Researcher: What surface does the binder cover, and what are the sequences?

Modeller: It covers a long, mostly helical face of the homeodomain phBC6A51-type domain-containing protein from Parachlamydia acanthamoebae, where nonpolar side chains lie among charged and polar ones. The minibinder has 63 residues in two helices. All structures and binding effects here are computed, not measured.

Researcher: The target sequence is MKSHTELTKRQLQVLPYLLSCSSYEEAARQANVSVKQIYCWLKTSAFKTELDRRRNEIIEEAVNKLKYNTTRAADTLVSLLSHSNPTIQRGVANDLLNHVAKFIELHEIEERIQLLEVKVK

The starting binder is MRDEILEEAKKLSKEFEEIIEELEKAIKSDDGDDDDDIEELASTISALMSAIYDFLKFLLRIL

The predicted pose of the binder on its target:
């Protein structure tokens, strides 16, 4: 069992609560550990690094979901271009035109995020 | 600060999915009485798209 830099079972069990709760006090309560224990673990490099790694994964997932939802929203608005009500058709067409530059900007933002990931390495 | 970024991203994503689902339901109705709801939902989706653009640009500034 190779685990010197790995977390204990208790530390692993607490991490989900630290990721989901709005405060260390609530995370401690839900995980049934003391807040003092959590602060002690946060001072260790292994625990802090793993917590940060999991936070970064969740942030990346959230950003990817936002990009997907933006594309899905655009597809849904495009489907309204075929709506029988011409007032809705015109409104949606105008909205899509206004967002074209924003879609281009989102693509550029994504490229910058990828460059920052390389730079952090 | 990363907790705040994560919570905001989750909130925006959830609001987007809910509004898109409501709009899709309204579109599937052929009843013309739904057109005011469809217009309002489409406007809300456009506002959320703008909020997401601003949020992503903010992320670039703090990195």
């Amino acid at each position: 069992m190779k685990s010197h830099t790995e977390l204990t079972k208790r530390q692993l069990q607490v991490l989900p609560y630290l990721l989901s709760c709005s405060s260390y006090e609530e995370a401690a309560r839900q995980a049934n550990v003391s807040v003092k224990q959590i602060y002690c673990w946060l001072k260790t490099s292994a625990f802090k690094t793993e917590l940060d790694r999991r936070r970064n994964e969740i942030i990346e997932e959230a950003v990817n979901k936002l990009k997907y939802n933006t594309t899905r929203a655009a597809d849904t608005l495009v489907s309204l271009l075929s709506h029988s009500n011409p007032t809705i058709q015109r409104g949606v067409a105008n909205d899509l035109l206004n967002h074209v530059a924003k879609f281009i900007e989102l693509h550029e933002i994504e490229e910058r995020i990828q460059l920052l990931e390389v730079k952090v390495k | 600060m990363r907790d705040e970024i994560l919570e905001e991203a989750k909130k925006l994503s959830k609001e987007f999915e809910e509004i898109i689902e409501e709009l899709e339901k309204a579109i599937k109705s052929d009843d013309g009485d739904d057109d005011d709801d469809i217009e309002e939902l489409a406007s809300t989706i456009s506002a959320l798209m703008s909020a997401i653009y601003d949020f992503l640009k903010f992320l670039l500034r703090i990195l």

Each candidate is made from the running best and compared with it. What do Ala9Trp and Leu23His do in the binder's first helix?

Modeller: The candidate is predicted to bind worse, and its placement is uncertain. Ala9 only grazes target Ala62 and Leu66, while Leu23 rests on target Thr76. Tryptophan may crowd the interface, or histidine may replace the nonpolar contact poorly.

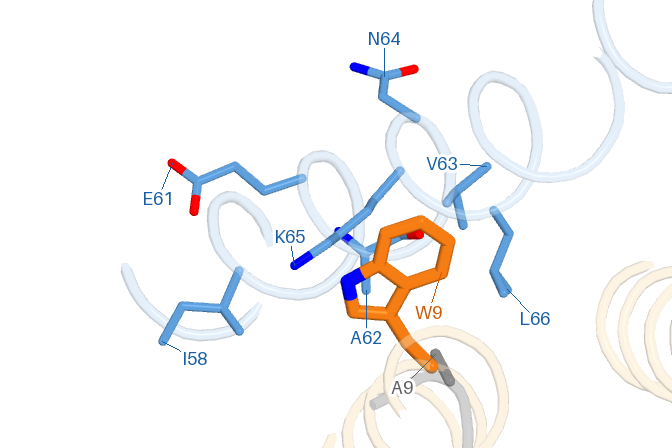
Ala9Trp is overlaid on the earlier pose near target Ala62, Lys65 and Leu66, with the old side chain gray, the new one orange and target residues blue. In every panel, a dashed line is a polar contact in that particular model; a bond that most other predictions lack is treated as absent in the text.

Researcher: What about Ala9Ser alone?

Modeller: Predicted affinity is about unchanged. Serine, similarly small, brushes the same target residues, Ala62 and Leu66. The starting design remains the running best.

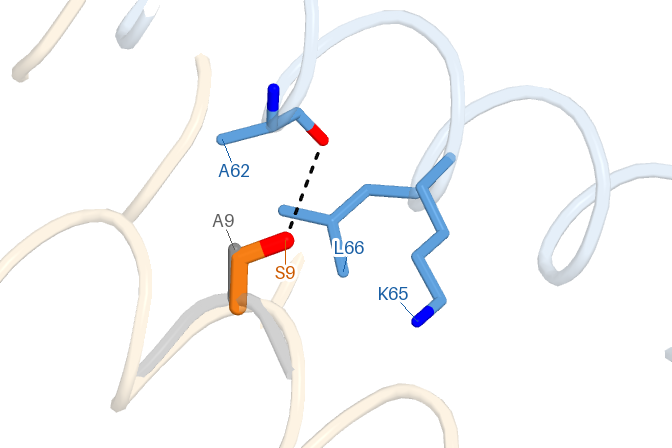
Ala9Ser is shown near target Ala62, Lys65 and Leu66, with the old binder overlaid on the new pose.

Researcher: And Ala9Tyr with Leu23Tyr?

Modeller: The predicted effect is negative, again without a reliable binding geometry. Binder position 9 may have room only for small side chains, but both bulky substitutions there come with the loss of Leu23, so the cause stays open.

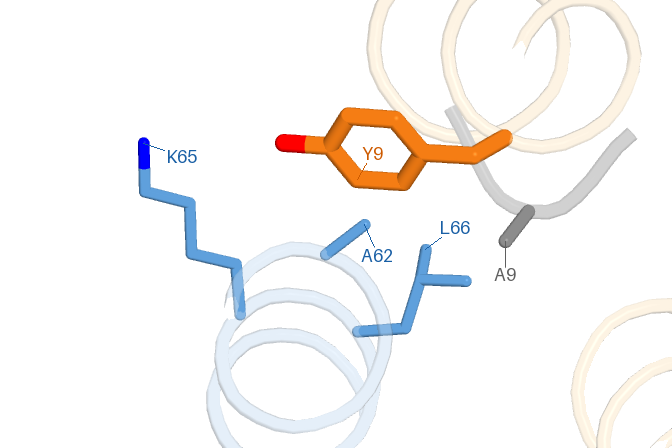
Ala9Tyr is shown near target Ala62, Lys65 and Leu66.

Researcher: What happens with Arg2Phe, at the start of that helix?

Modeller: Predicted affinity rises, making this the running best. Arginine only skims target Asp52, Asn56 and Ile59. Phenylalanine packs against target Leu19, Arg55, Ile58 and Ile59, probably gaining by covering this largely nonpolar patch. The backbone at binder positions 1 and 2 also hydrogen-bonds to the backbone of target Leu19.

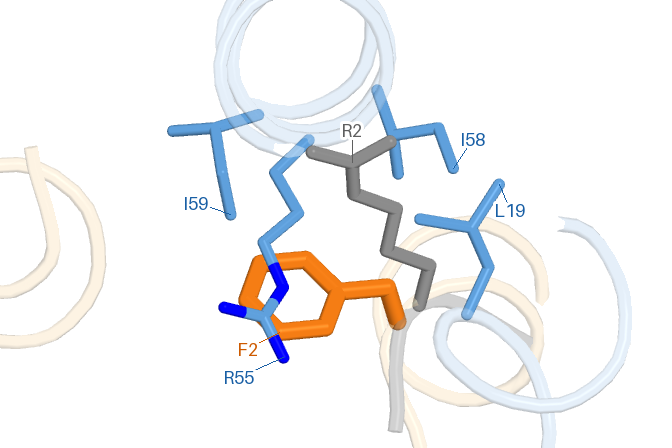
Arg2Phe is shown with target Leu19, Arg55, Ile58 and Ile59, with the old binder overlaid on the new pose.

Researcher: How does Asp3Leu fare next door?

Modeller: The predicted effect is neutral, so it is not kept. Leucine retains the backbone hydrogen bond to target Leu19 and the contact with Ser20, and adds packing on Leu19 and Ile58. The contacts do not explain why that brings no gain.

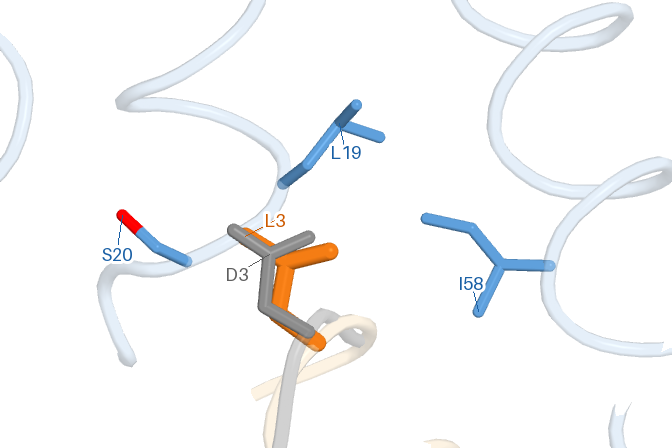
Asp3Leu is shown with target Leu19, Ser20 and Ile58.

Researcher: And Asp3Glu with Leu56Asn, in the second helix?

Modeller: That pair is computed to be unfavorable. Glu3 keeps the aspartate's contacts and adds packing on target Leu19. Binder Leu56 sits among target Val63, Leu66, Lys67 and Leu106, whereas asparagine reaches only Leu106. A polar amide in this greasy site is the likelier cost, though it is not isolated.

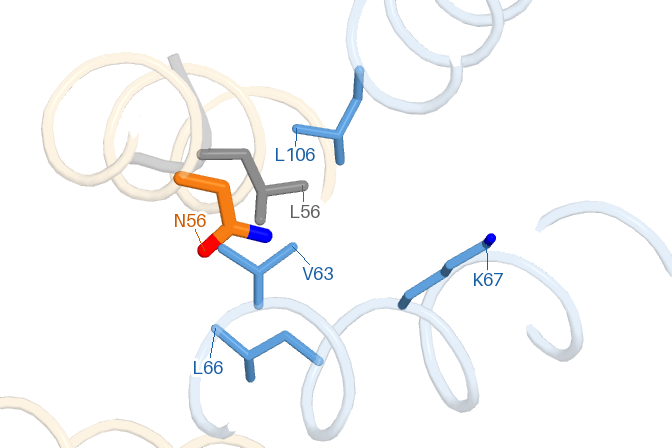
Leu56Asn is shown with target Val63, Leu66, Lys67 and Leu106.

Researcher: What about Met1Trp with Leu56Met?

Modeller: Predicted affinity holds about level, and neither edit is kept. Binder position 1 hydrogen-bonds to target Leu19 and Ser20 through its backbone, which tryptophan does equally. Met56 preserves leucine's packing partners, consistent with that site wanting a sizeable nonpolar side chain.

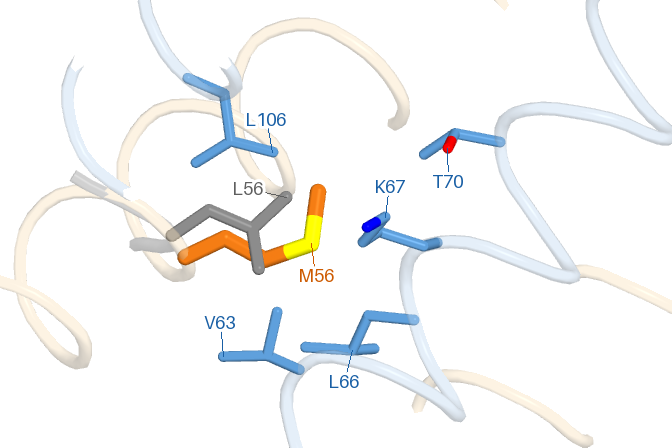
Leu56Met is shown with target Val63, Leu66, Lys67 and Leu106.

Researcher: What do Lys10Arg and Ser13Asn do, midway along the first helix?

Modeller: They are predicted to bind better together, and both enter the running best. Ser13 hydrogen-bonds to target Asn69. The longer asparagine keeps that bond, reaches the backbone of target Ala62 and Leu66, and packs on Lys65 and Leu66. Arg10 gives up lysine's contact with target Lys65, which now forms a salt bridge with binder Glu17. This polar network may outweigh the backbone bonds lost at binder positions 1 and 2, but neither edit can take sole credit.

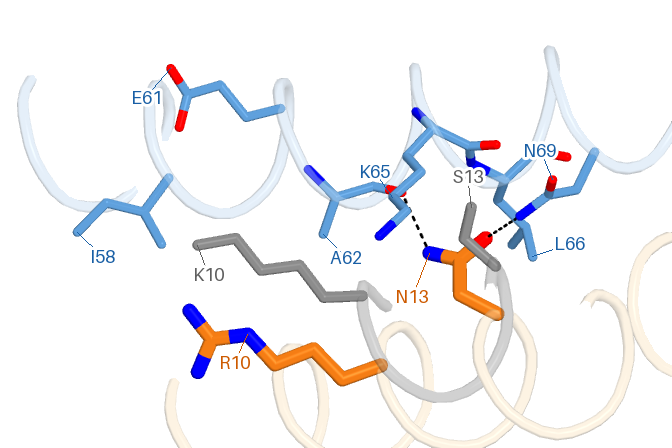
Ser13Asn and Lys10Arg are shown with target Ile58, Ala62, Lys65, Leu66 and Asn69.

Researcher: How about Glu17Val with Tyr53Phe?

Modeller: Predicted affinity falls. Valine cannot make Glu17's salt bridge to target Lys65 or its hydrogen bond to Asn69. Phenylalanine still lies against target Lys102 and Leu106, but lacks the hydroxyl that bonds to Glu105. Either polar loss could be responsible.

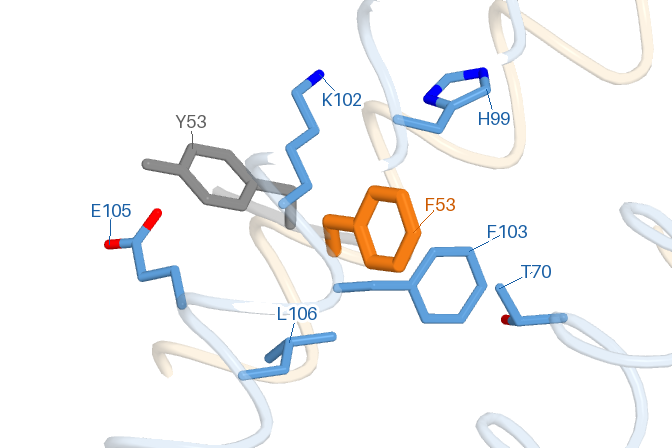
Tyr53Phe is shown with target Lys102, Glu105 and Leu106.

Researcher: And Ser50Asn, in the second helix?

Modeller: It makes little predicted difference and is not kept. Both side chains hydrogen-bond to target Lys102, so either seems adequate.

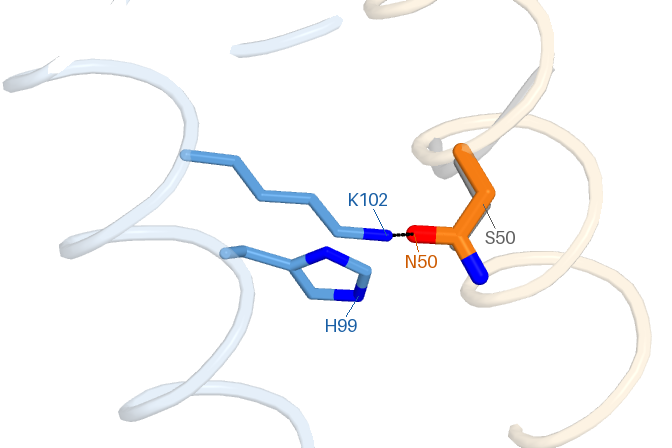
Ser50Asn is shown with target His99 and Lys102.

Researcher: What comes of Phe2Asp with Ile52Val?

Modeller: This candidate is predicted to bind far worse, and no dependable pose emerges. Aspartate puts a charge where the ring covers target Ile58 and Ile59, while valine shortens a side chain touching target Leu66. The first change is chemically harsher, but this pair cannot separate them.

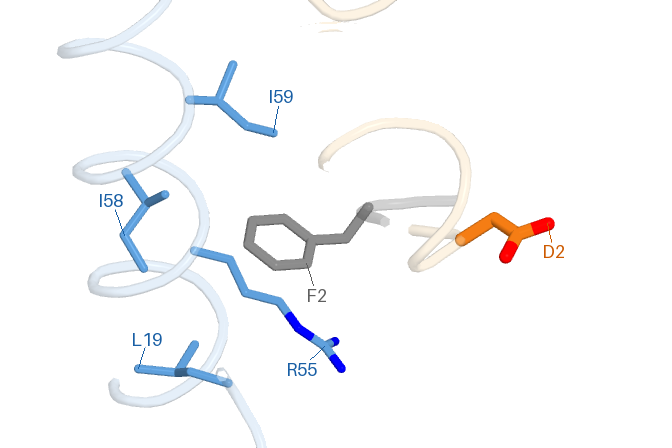
Phe2Asp is overlaid on the earlier pose beside target Leu19, Arg55, Ile58 and Ile59.

Researcher: And Ile20Met with Lys57Leu?

Modeller: The computed effect is roughly neutral, so the running best stands. Met20 keeps isoleucine's packing on target Arg72 and Ala73 and extends to Thr76. Leu57 stays against target Leu106 but gives up lysine's salt bridge to Glu105. Gains and losses may cancel.

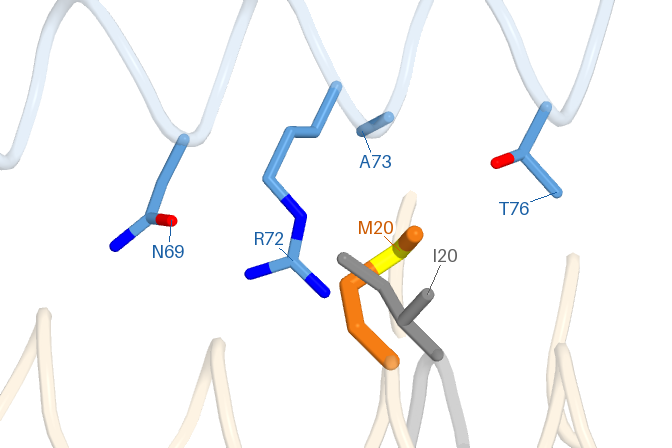
Ile20Met is shown with target Arg72, Ala73 and Thr76.

Researcher: What about Asp3His with Ile52Val?

Modeller: The pair is computed to be favorable and becomes the running best. Asp3 by now only brushes target Ser22. Histidine lies along the target loop at Ser20, Cys21 and Ser22 and hydrogen-bonds to the Cys21 backbone, a plausible source of the gain, though not an isolated one. Val52 still touches target Leu66. Its acceptance here points to Phe2Asp as the main cause of the earlier large drop.

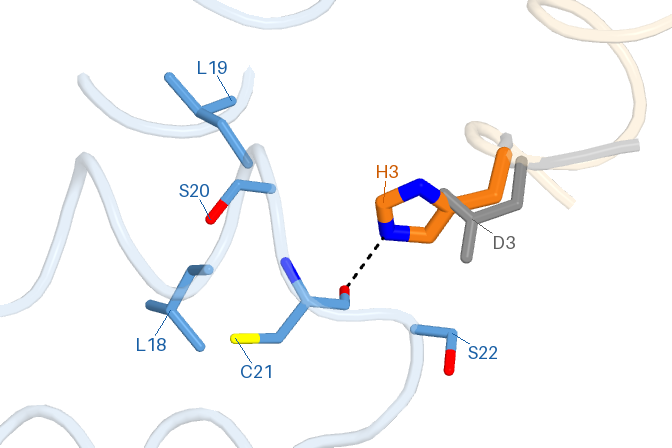
Asp3His is shown with target Ser20, Cys21 and Ser22.

Researcher: How do Phe16Leu and Lys57Ile fare?

Modeller: The predicted effect is positive, and both are carried forward. Phe16 touches target Leu66, Asn69, Thr70 and Ala73, while leucine touches only Asn69. Ile57 keeps target Leu106 but loses the Glu105 salt bridge. Those losses do not explain a gain. Perhaps the helices settle more closely, since binder Glu17, Met49 and Leu56 gain packing on target Asn69, Thr70 and Val63, respectively.

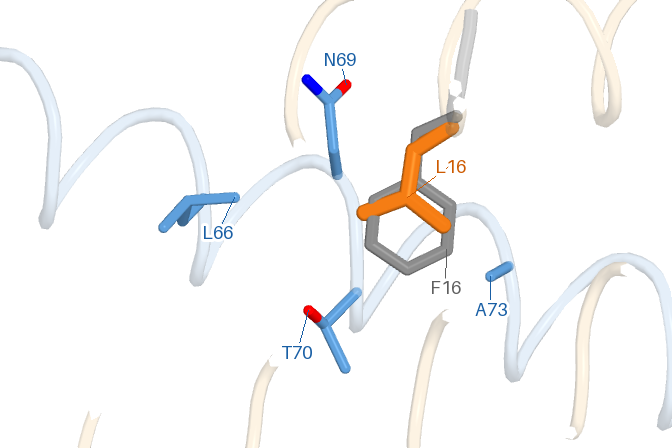
Phe16Leu is shown with target Leu66, Asn69, Thr70 and Ala73.

Researcher: What about Phe2Leu with Ile20Asp?

Modeller: The candidate is predicted to bind worse. Leu2 keeps target Leu19, Ile58 and Ile59 but misses Arg55. Asp20 trades packing on target Arg72 and Ala73 for a hydrogen bond to Thr76. Binder His3 and Asn13 also lose their bonds to the target backbone at Cys21 and Ala62. Reduced nonpolar cover at either edited site could be the cause.

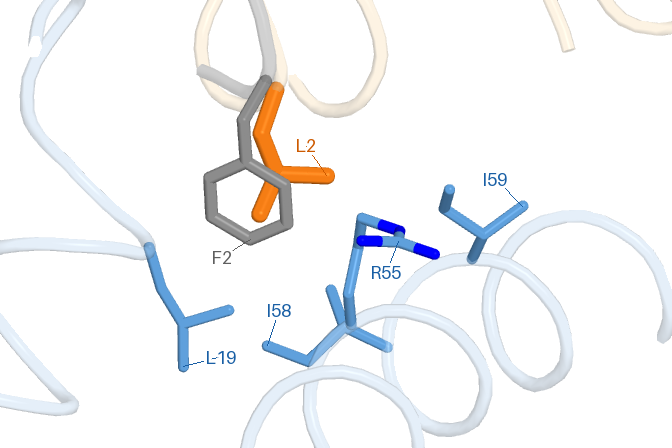
Phe2Leu is shown with target Leu19, Arg55, Ile58 and Ile59.

Researcher: And Ile20Thr alone?

Modeller: Predicted affinity stays about the same, and the edit is not kept. Threonine retains target Arg72 but loses Ala73. Binder Glu24 gains a salt bridge to target Arg72 and a hydrogen bond to Thr76, which may compensate.

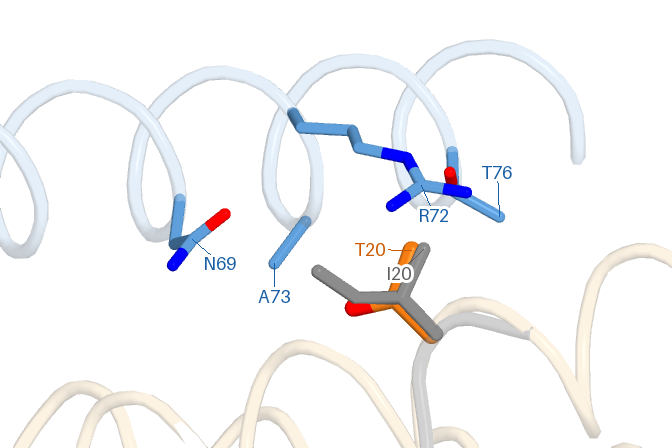
Ile20Thr is shown with target Arg72, Ala73 and Thr76.

Researcher: What do Leu6Trp and Leu16Ser do?

Modeller: Together they are computed to be unfavorable. Trp6 still contacts target Ile58, and Ser16 still contacts target Asn69. However, binder His3 loses its bond to the target Cys21 backbone, and binder Glu17 loses its hold on Asn69. Either size change may shift the first helix.

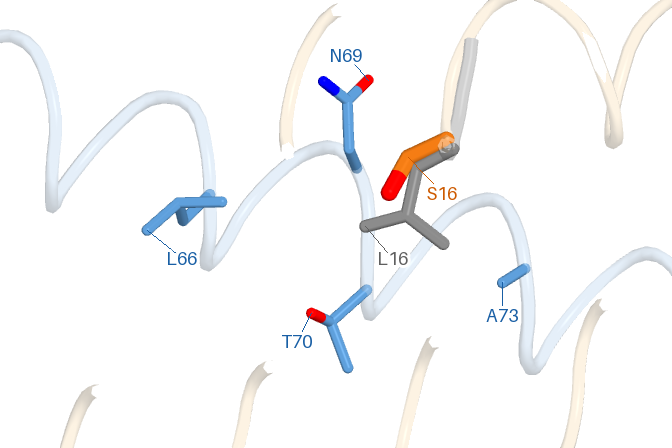
Leu16Ser is shown with target Leu66, Asn69, Thr70 and Ala73.

Researcher: Which design is best overall?

Modeller: The one carrying Arg2Phe, Asp3His, Lys10Arg, Ser13Asn, Phe16Leu, Ile52Val and Lys57Ile. It is predicted to bind far better than the start, with a confidently modelled interface.

Its sequence is MFHEILEEARKLNKELEEIIEELEKAIKSDDGDDDDDIEELASTISALMSAVYDFLIFLLRIL

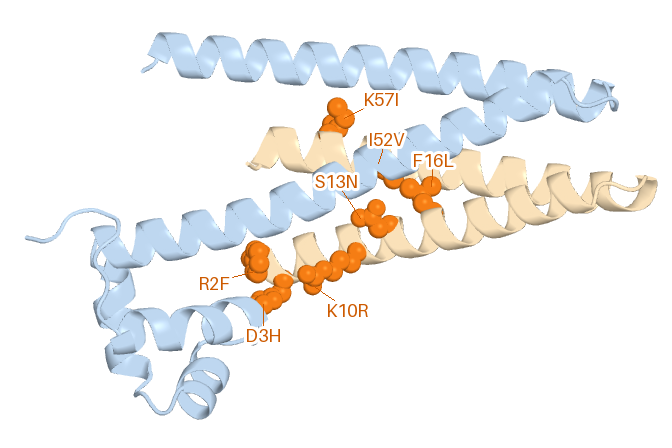
The final complex shows the target in pale blue and the binder in pale orange, with side chains that differ from the start as orange spheres.

Researcher: So what does this target want from a binder?

Modeller: The predictions favor an aromatic ring at binder position 2, covering target Leu19, Arg55, Ile58 and Ile59. That is the only gain traced to a single edit. They also favor a sizeable nonpolar residue at 56, leucine or methionine, against target Val63 and Leu106.

The favored polar groups have definite partners: binder His3 with the target Cys21 backbone, Asn13 with target Asn69 and nearby backbone, Glu17 with target Lys65 and Asn69, and Tyr53 with target Glu105. Leu16 and Ile57 are favored as a pair. All of this rests on combined edits.

Binder Ile27, Ile38, Ile45, Met49, Phe55 and Leu60 supply further nonpolar packing, while Asp35 and Ser46 hydrogen-bond to target His83 and Asn85, and Asp95 and His99, respectively. These positions are never varied. Serine at 9, threonine at 20 and asparagine at 50 are tolerated.

The predictions argue most strongly against aspartate at binder position 2. With less certainty about the individual edit, they disfavor large rings at 6, 9 or 23, serine at 16, aspartate at 20, asparagine at 56, and removing the polar groups at 17 and 53.